How do you grip the edge of a β-sheet? The site on this acylphosphatase offers exposed backbone hydrogen-bonding groups, flanked by a mix of aromatic and charged side chains, and a binder has to make up for the water it displaces from them. Our candidate is a 76-residue minibinder. All structures and binding changes here come from computation, and none has been measured.

The target sequence: MTASGRYFYIYGRVQGVGFRYQTYHWANQNGIKGFVCNRDDGSVKLAVYGTEQDIEFVDEWLKAGGPPGAKVDHFFTENWKTEPIADFSVRY

The starting binder: SREELEIRLASLQGLAGRVRELIAEGEEEPPVVEVIWPREGHPDRLYGVYTFIPSKFEASERELERQIREARRALA

The binder's first strand pairs with the backbone of target Phe75 and Thr77, while its first helix lies across target Tyr11 and Phe76. Each design is compared with the parent sequence, meaning the best one so far.

If Leu15 to Trp goes into the binder, is the complex more or less stable? Less stable, by prediction. Leu15 sits on the first helix against target Phe76. The variant has no reliable bound structure, but tryptophan's double ring may simply be too bulky for that space.

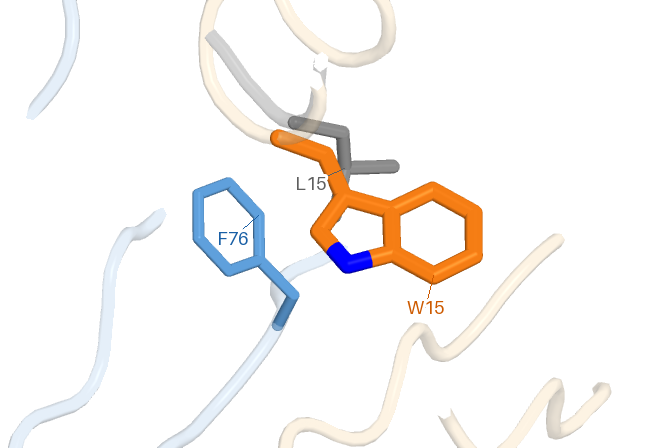
Binder Leu15 to Trp beside target Phe76, with the old side chain gray, the new one orange and the target blue. Only one of the repeated predictions is pictured each time, with dashes for its possible hydrogen bonds; a bond that most other predictions lack is treated as absent in the text.

Leu15 to Ile with Arg18 to Leu: keep or toss? Toss, as predicted binding worsens sharply. Both original helix residues touch target Phe76, and Arg18 also forms a salt bridge with target Glu78. Leucine cannot supply that charge, though with paired swaps and an uncertain pose, neither can take the blame alone.

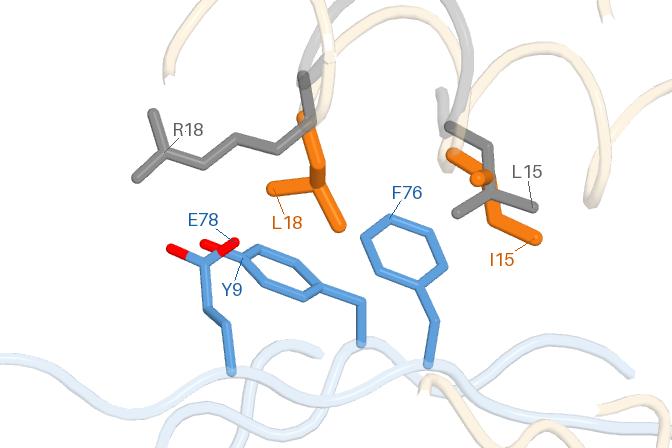
Binder Leu15 to Ile and Arg18 to Leu, overlaid on the parent's pose, with target Tyr9, Phe76 and Glu78.

What do Ile7 to Val and Ser11 to Val do to the binder's affinity? They are predicted to lower it. Both helix positions contact target Tyr11 in the parent sequence, and Ile7 also reaches target Gly12 and Asp73. The new contacts are unresolved, but shortening one side chain and branching the other could spoil the fit.

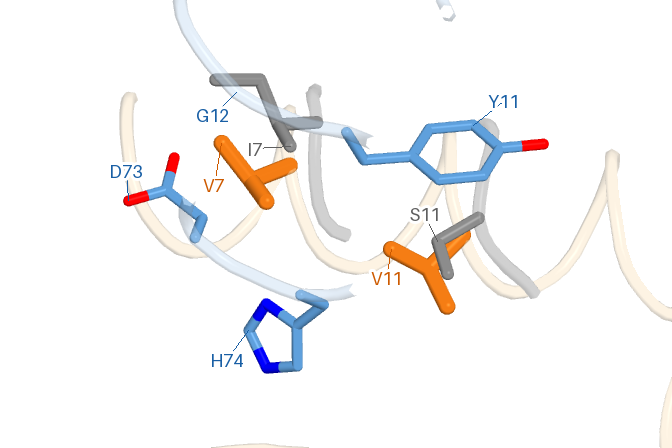
Binder Ile7 to Val and Ser11 to Val near target Tyr11, Gly12, Asp73 and His74.

Does Tyr47 to Ala enhance binding? No, it greatly reduces computed binding. From the binder's second strand, Tyr47 leans on target Lys63 and hydrogen bonds to its backbone. Alanine has neither ring nor hydroxyl, which may be why no convincing complex emerges.

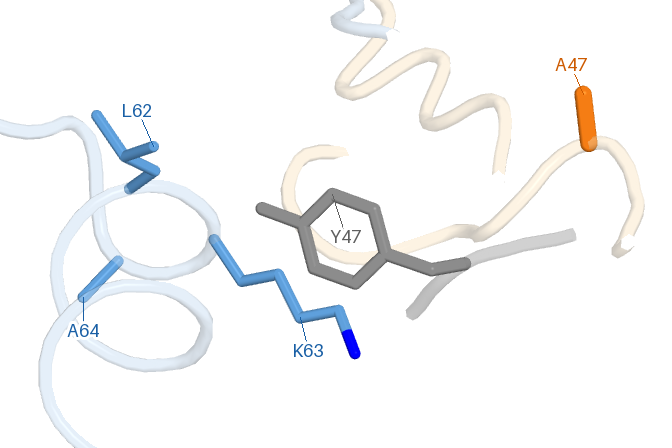
Binder Tyr47 to Ala, overlaid on the parent's pose, with target Leu62, Lys63 and Ala64.

Would Ile36 to Met make the complex more or less stable? Much less stable, in the model. Ile36, on the binder's pairing strand, shares a backbone hydrogen bond with target Phe75 and nestles against that residue and target Lys63. The variant cannot be placed with confidence. Flexible methionine probably supports the strand less well than β-branched isoleucine.

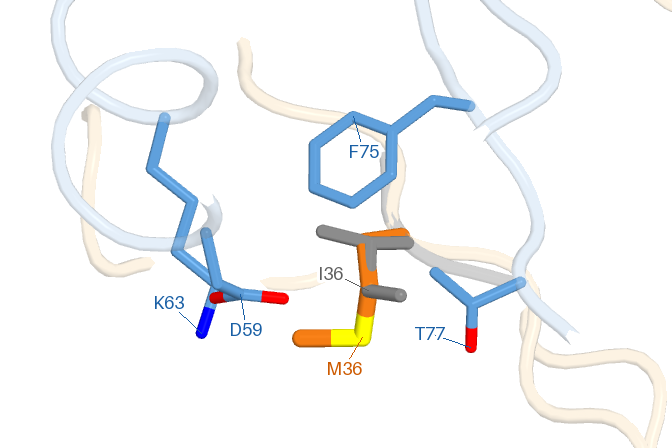
Binder Ile36 to Met among target Asp59, Lys63, Phe75 and Thr77.

Ile36 to Tyr: keep or toss? Toss, because modelled binding again falls steeply, with no dependable pose. Tyrosine is comfortable in strands, so strand preference cannot explain both results. Together they suggest that the space by target Lys63 and Phe75 suits isoleucine's compact shape.

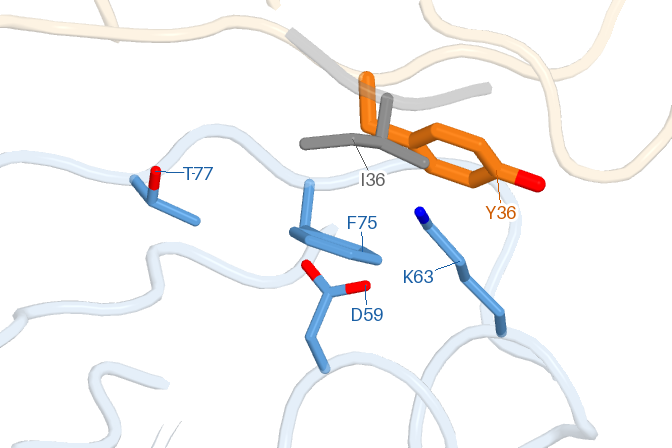
Binder Ile36 to Tyr among target Asp59, Lys63, Phe75 and Thr77.

What does Tyr47 to Gln do to affinity? It lowers predicted affinity, though less than alanine does. Glutamine might preserve some of the binder's reach or hydrogen bonding toward target Lys63 while lacking the ring's broad surface. Its placement is too uncertain to confirm that.

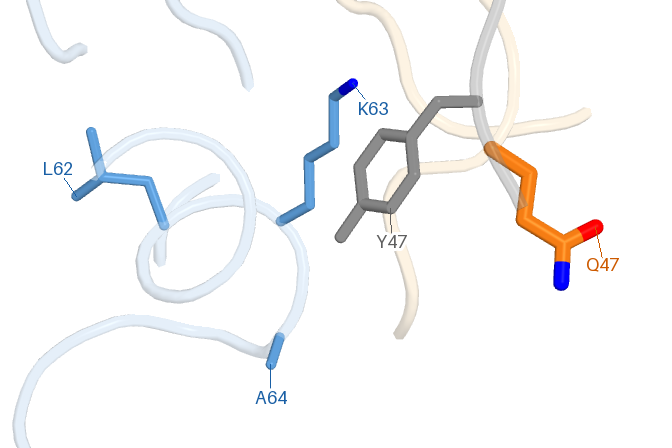
Binder Tyr47 to Gln beside target Leu62, Lys63 and Ala64.

Does combining Ala10 to Ile with Ser11 to Gln enhance binding? No, binding is expected to weaken. These small residues on the binder's helix sit against target Tyr11. Larger ones could crowd the ring, although there is no trustworthy structure to show it.

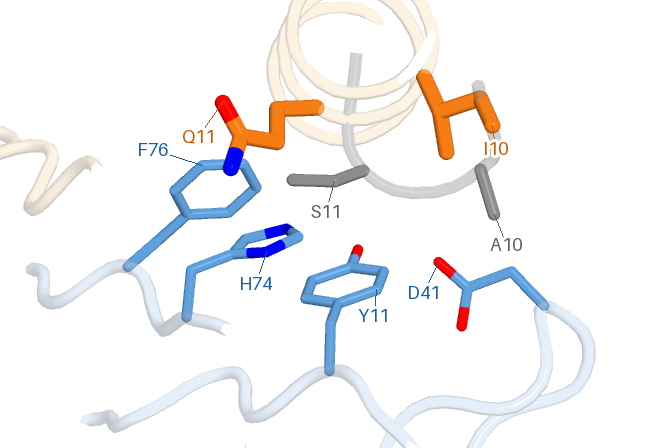
Binder Ala10 to Ile and Ser11 to Gln near target Tyr11, Asp41, His74 and Phe76.

With Arg18 to Val in the binder, is the complex more or less stable? Far less stable, the calculation says, and its geometry is unclear. Valine is too short and uncharged to replace arginine across target Phe76 and Glu78, and it is a poorer helix former. Replacing Arg18 is costly here even with binder Leu15 intact.

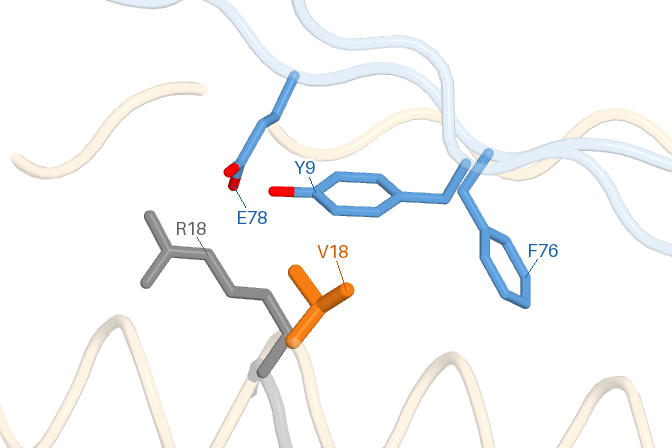
Binder Arg18 to Val with target Tyr9, Phe76 and Glu78.

Pro31 to Val: keep or toss? Keep, since predicted binding improves greatly, and this becomes the parent sequence. Proline on the binder's first strand only grazes target Glu78 and Asn79, whereas valine rests against Glu78. Valine also restores a backbone NH and favors strand geometry, which may help the binder settle.

Contacts shift elsewhere too. Binder Arg18 now touches and hydrogen bonds to target Tyr9, and binder Glu21 forms a salt bridge with target Arg39. Binder Ile7 and Ala10 let go of target Tyr11, and Ile7 also leaves target Gly12.

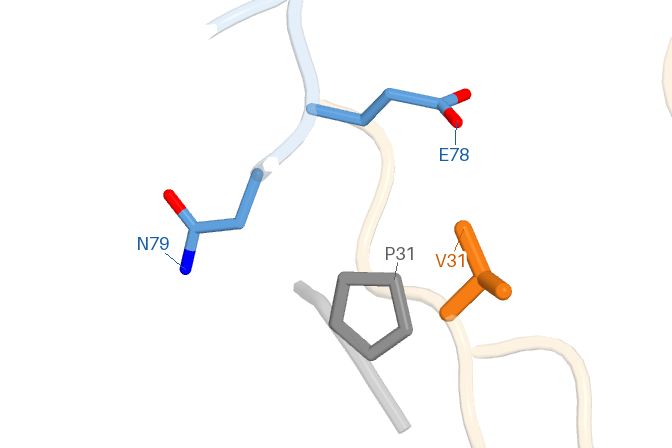
Binder Pro31 to Val beside target Glu78 and Asn79.

What does Trp37 to Arg do to affinity? It lowers it, by prediction. In the new parent sequence, this strand residue only brushes target Asp73 and His74, and arginine does the same. The contacts do not explain the loss.

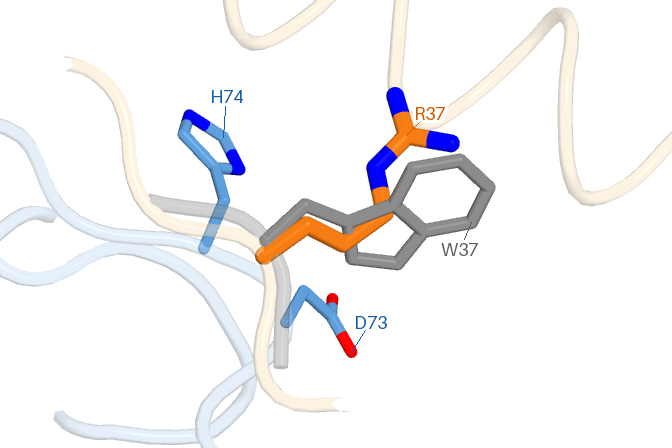
Binder Trp37 to Arg near target Asp73 and His74.

Does Pro38 to Arg enhance binding? No, computed binding drops sharply. Pro38, on the binder's first strand, now lies against target Lys63 and Phe75. Arginine contacts target Lys63, Gly65 and Val72, hydrogen bonds to the backbone of target Lys63 and Ala64, and pairs its own backbone with target Asp73. Losing the Phe75 contact and confining a positive charge near a lysine may outweigh those gains.

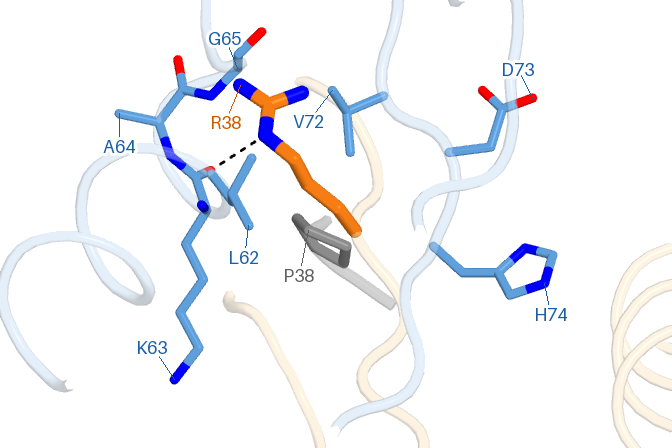
Binder Pro38 to Arg with target residues including Lys63, Ala64, Gly65, Val72 and Asp73.

If Val35 to Leu and Pro38 to Leu go in together, is the complex more or less stable? More stable, in the model, and both swaps join the parent sequence. Binder Leu35 retains valine's contact with target Phe76 and adds His74. Binder Leu38 holds on to target Lys63 and Phe75, adds Val72, and makes a backbone hydrogen bond with Asp73. Arginine makes that bond too, so a neutral, hydrophobic side chain may be the difference, but neither leucine is tested alone.

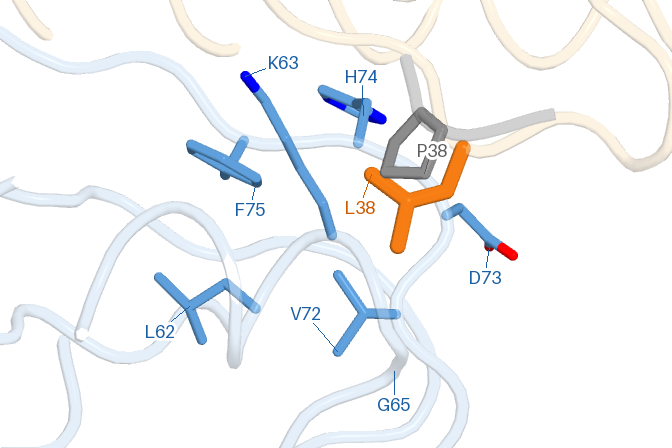
Binder Pro38 to Leu with target residues including Lys63, Val72, Asp73 and Phe75.

Asp44 to Pro: keep or toss? Keep, as predicted binding improves, so the swap carries forward. The aspartate in this binder loop has no consistent target contact, while proline sits against target Lys63. Its ring may suit the hydrocarbon stem of the lysine, and may also stiffen the loop.

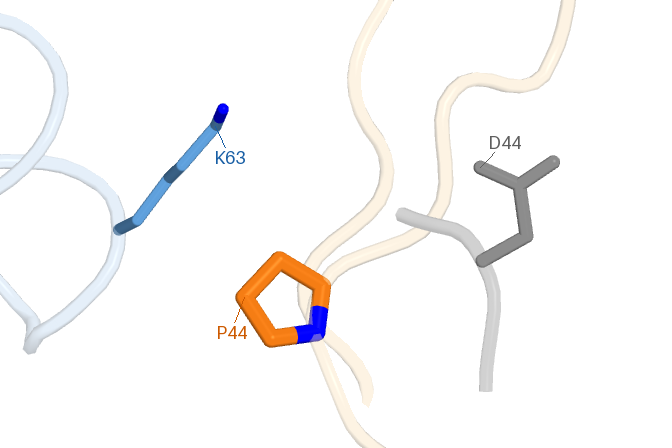
Binder Asp44 to Pro beside target Lys63, with the old binder overlaid on the new pose.

What do Gly14 to Asp and Glu34 to Ser do to affinity? Nothing meaningful in the prediction, so the parent sequence stays. On the binder's helix, Gly14 hardly meets target Tyr11 and Phe76. Aspartate contacts Tyr11 and hydrogen bonds to target His74, but approaches the like-charged target Asp41. On the strand, Ser34 keeps the backbone bond to target Thr77 but gives up glutamate's salt bridge with target Arg6. Binder Ser11 also gains target His74, while binder Leu15 loses target Phe76. These changes plausibly cancel.

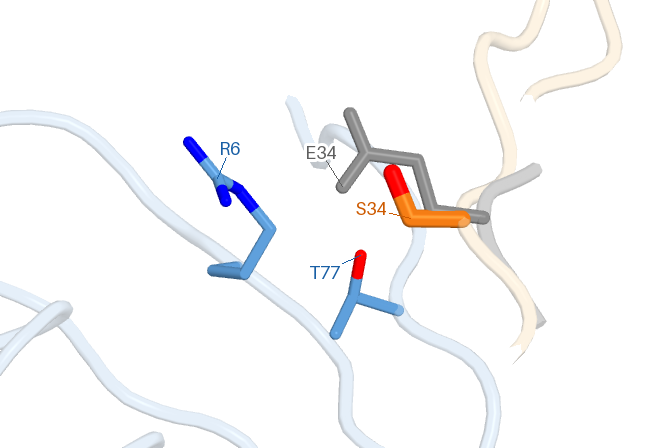
Binder Glu34 to Ser with target Arg6 and Thr77.

Does Glu21 to Gln with Pro44 to Asp enhance binding? No, modelled binding is much weaker, with no well-defined pose. Glutamine removes the helix charge that pairs with target Arg39, and aspartate undoes the loop proline that meets target Lys63. The reversal probably accounts for some of the loss, and the missing salt bridge may add to it.

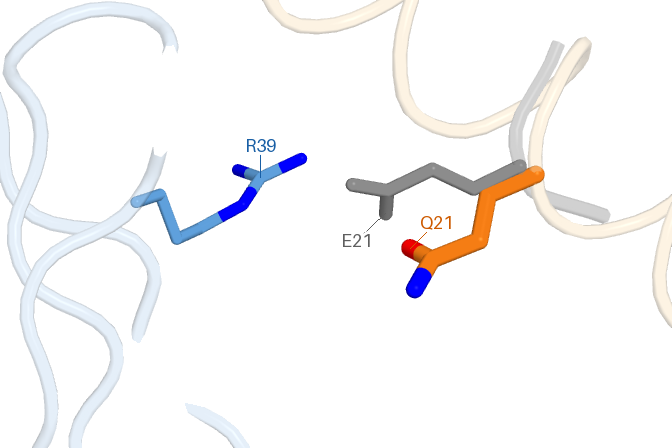
Binder Glu21 to Gln beside target Arg39.

The best design overall carries Pro31 to Val, Val35 to Leu, Pro38 to Leu and Asp44 to Pro. It has a confidently modelled interface and is predicted to bind far better than the start.

Its sequence: SREELEIRLASLQGLAGRVRELIAEGEEEPVVVELIWLREGHPPRLYGVYTFIPSKFEASERELERQIREARRALA

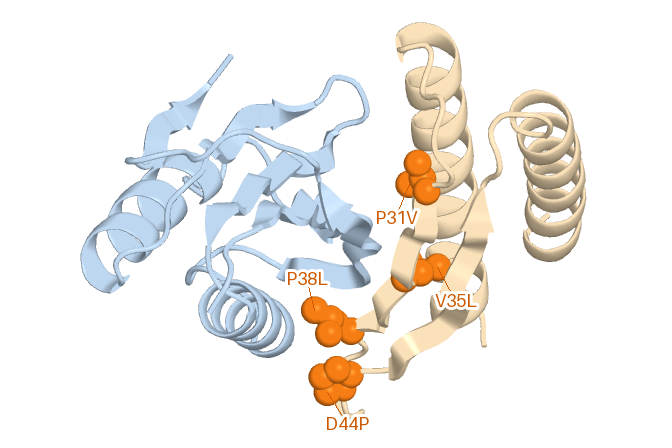
The final complex, with the target pale blue, the binder pale orange and side chains that differ from the start as orange spheres.

Against this target, the predictions favor a binder strand that pairs with the backbone of target Asp73, Phe75 and Thr77 and carries branched hydrophobic side chains: Val31, Ile36, and Leu35 together with Leu38. Beside target Lys63 they favor binder Pro44. Binder Tyr47 matters there in the starting design, although it is not among the final contacts. On the binder's helix, they favor Leu15 against target Phe76, Arg18 reaching target Tyr9 and Glu78, and, less certainly, Glu21 opposite target Arg39.

They argue against enlarging binder positions 10 and 11 together, and against tryptophan at 15, a hydrophobic replacement at 18, proline at 31, methionine or tyrosine at 36, and arginine at 37 or 38.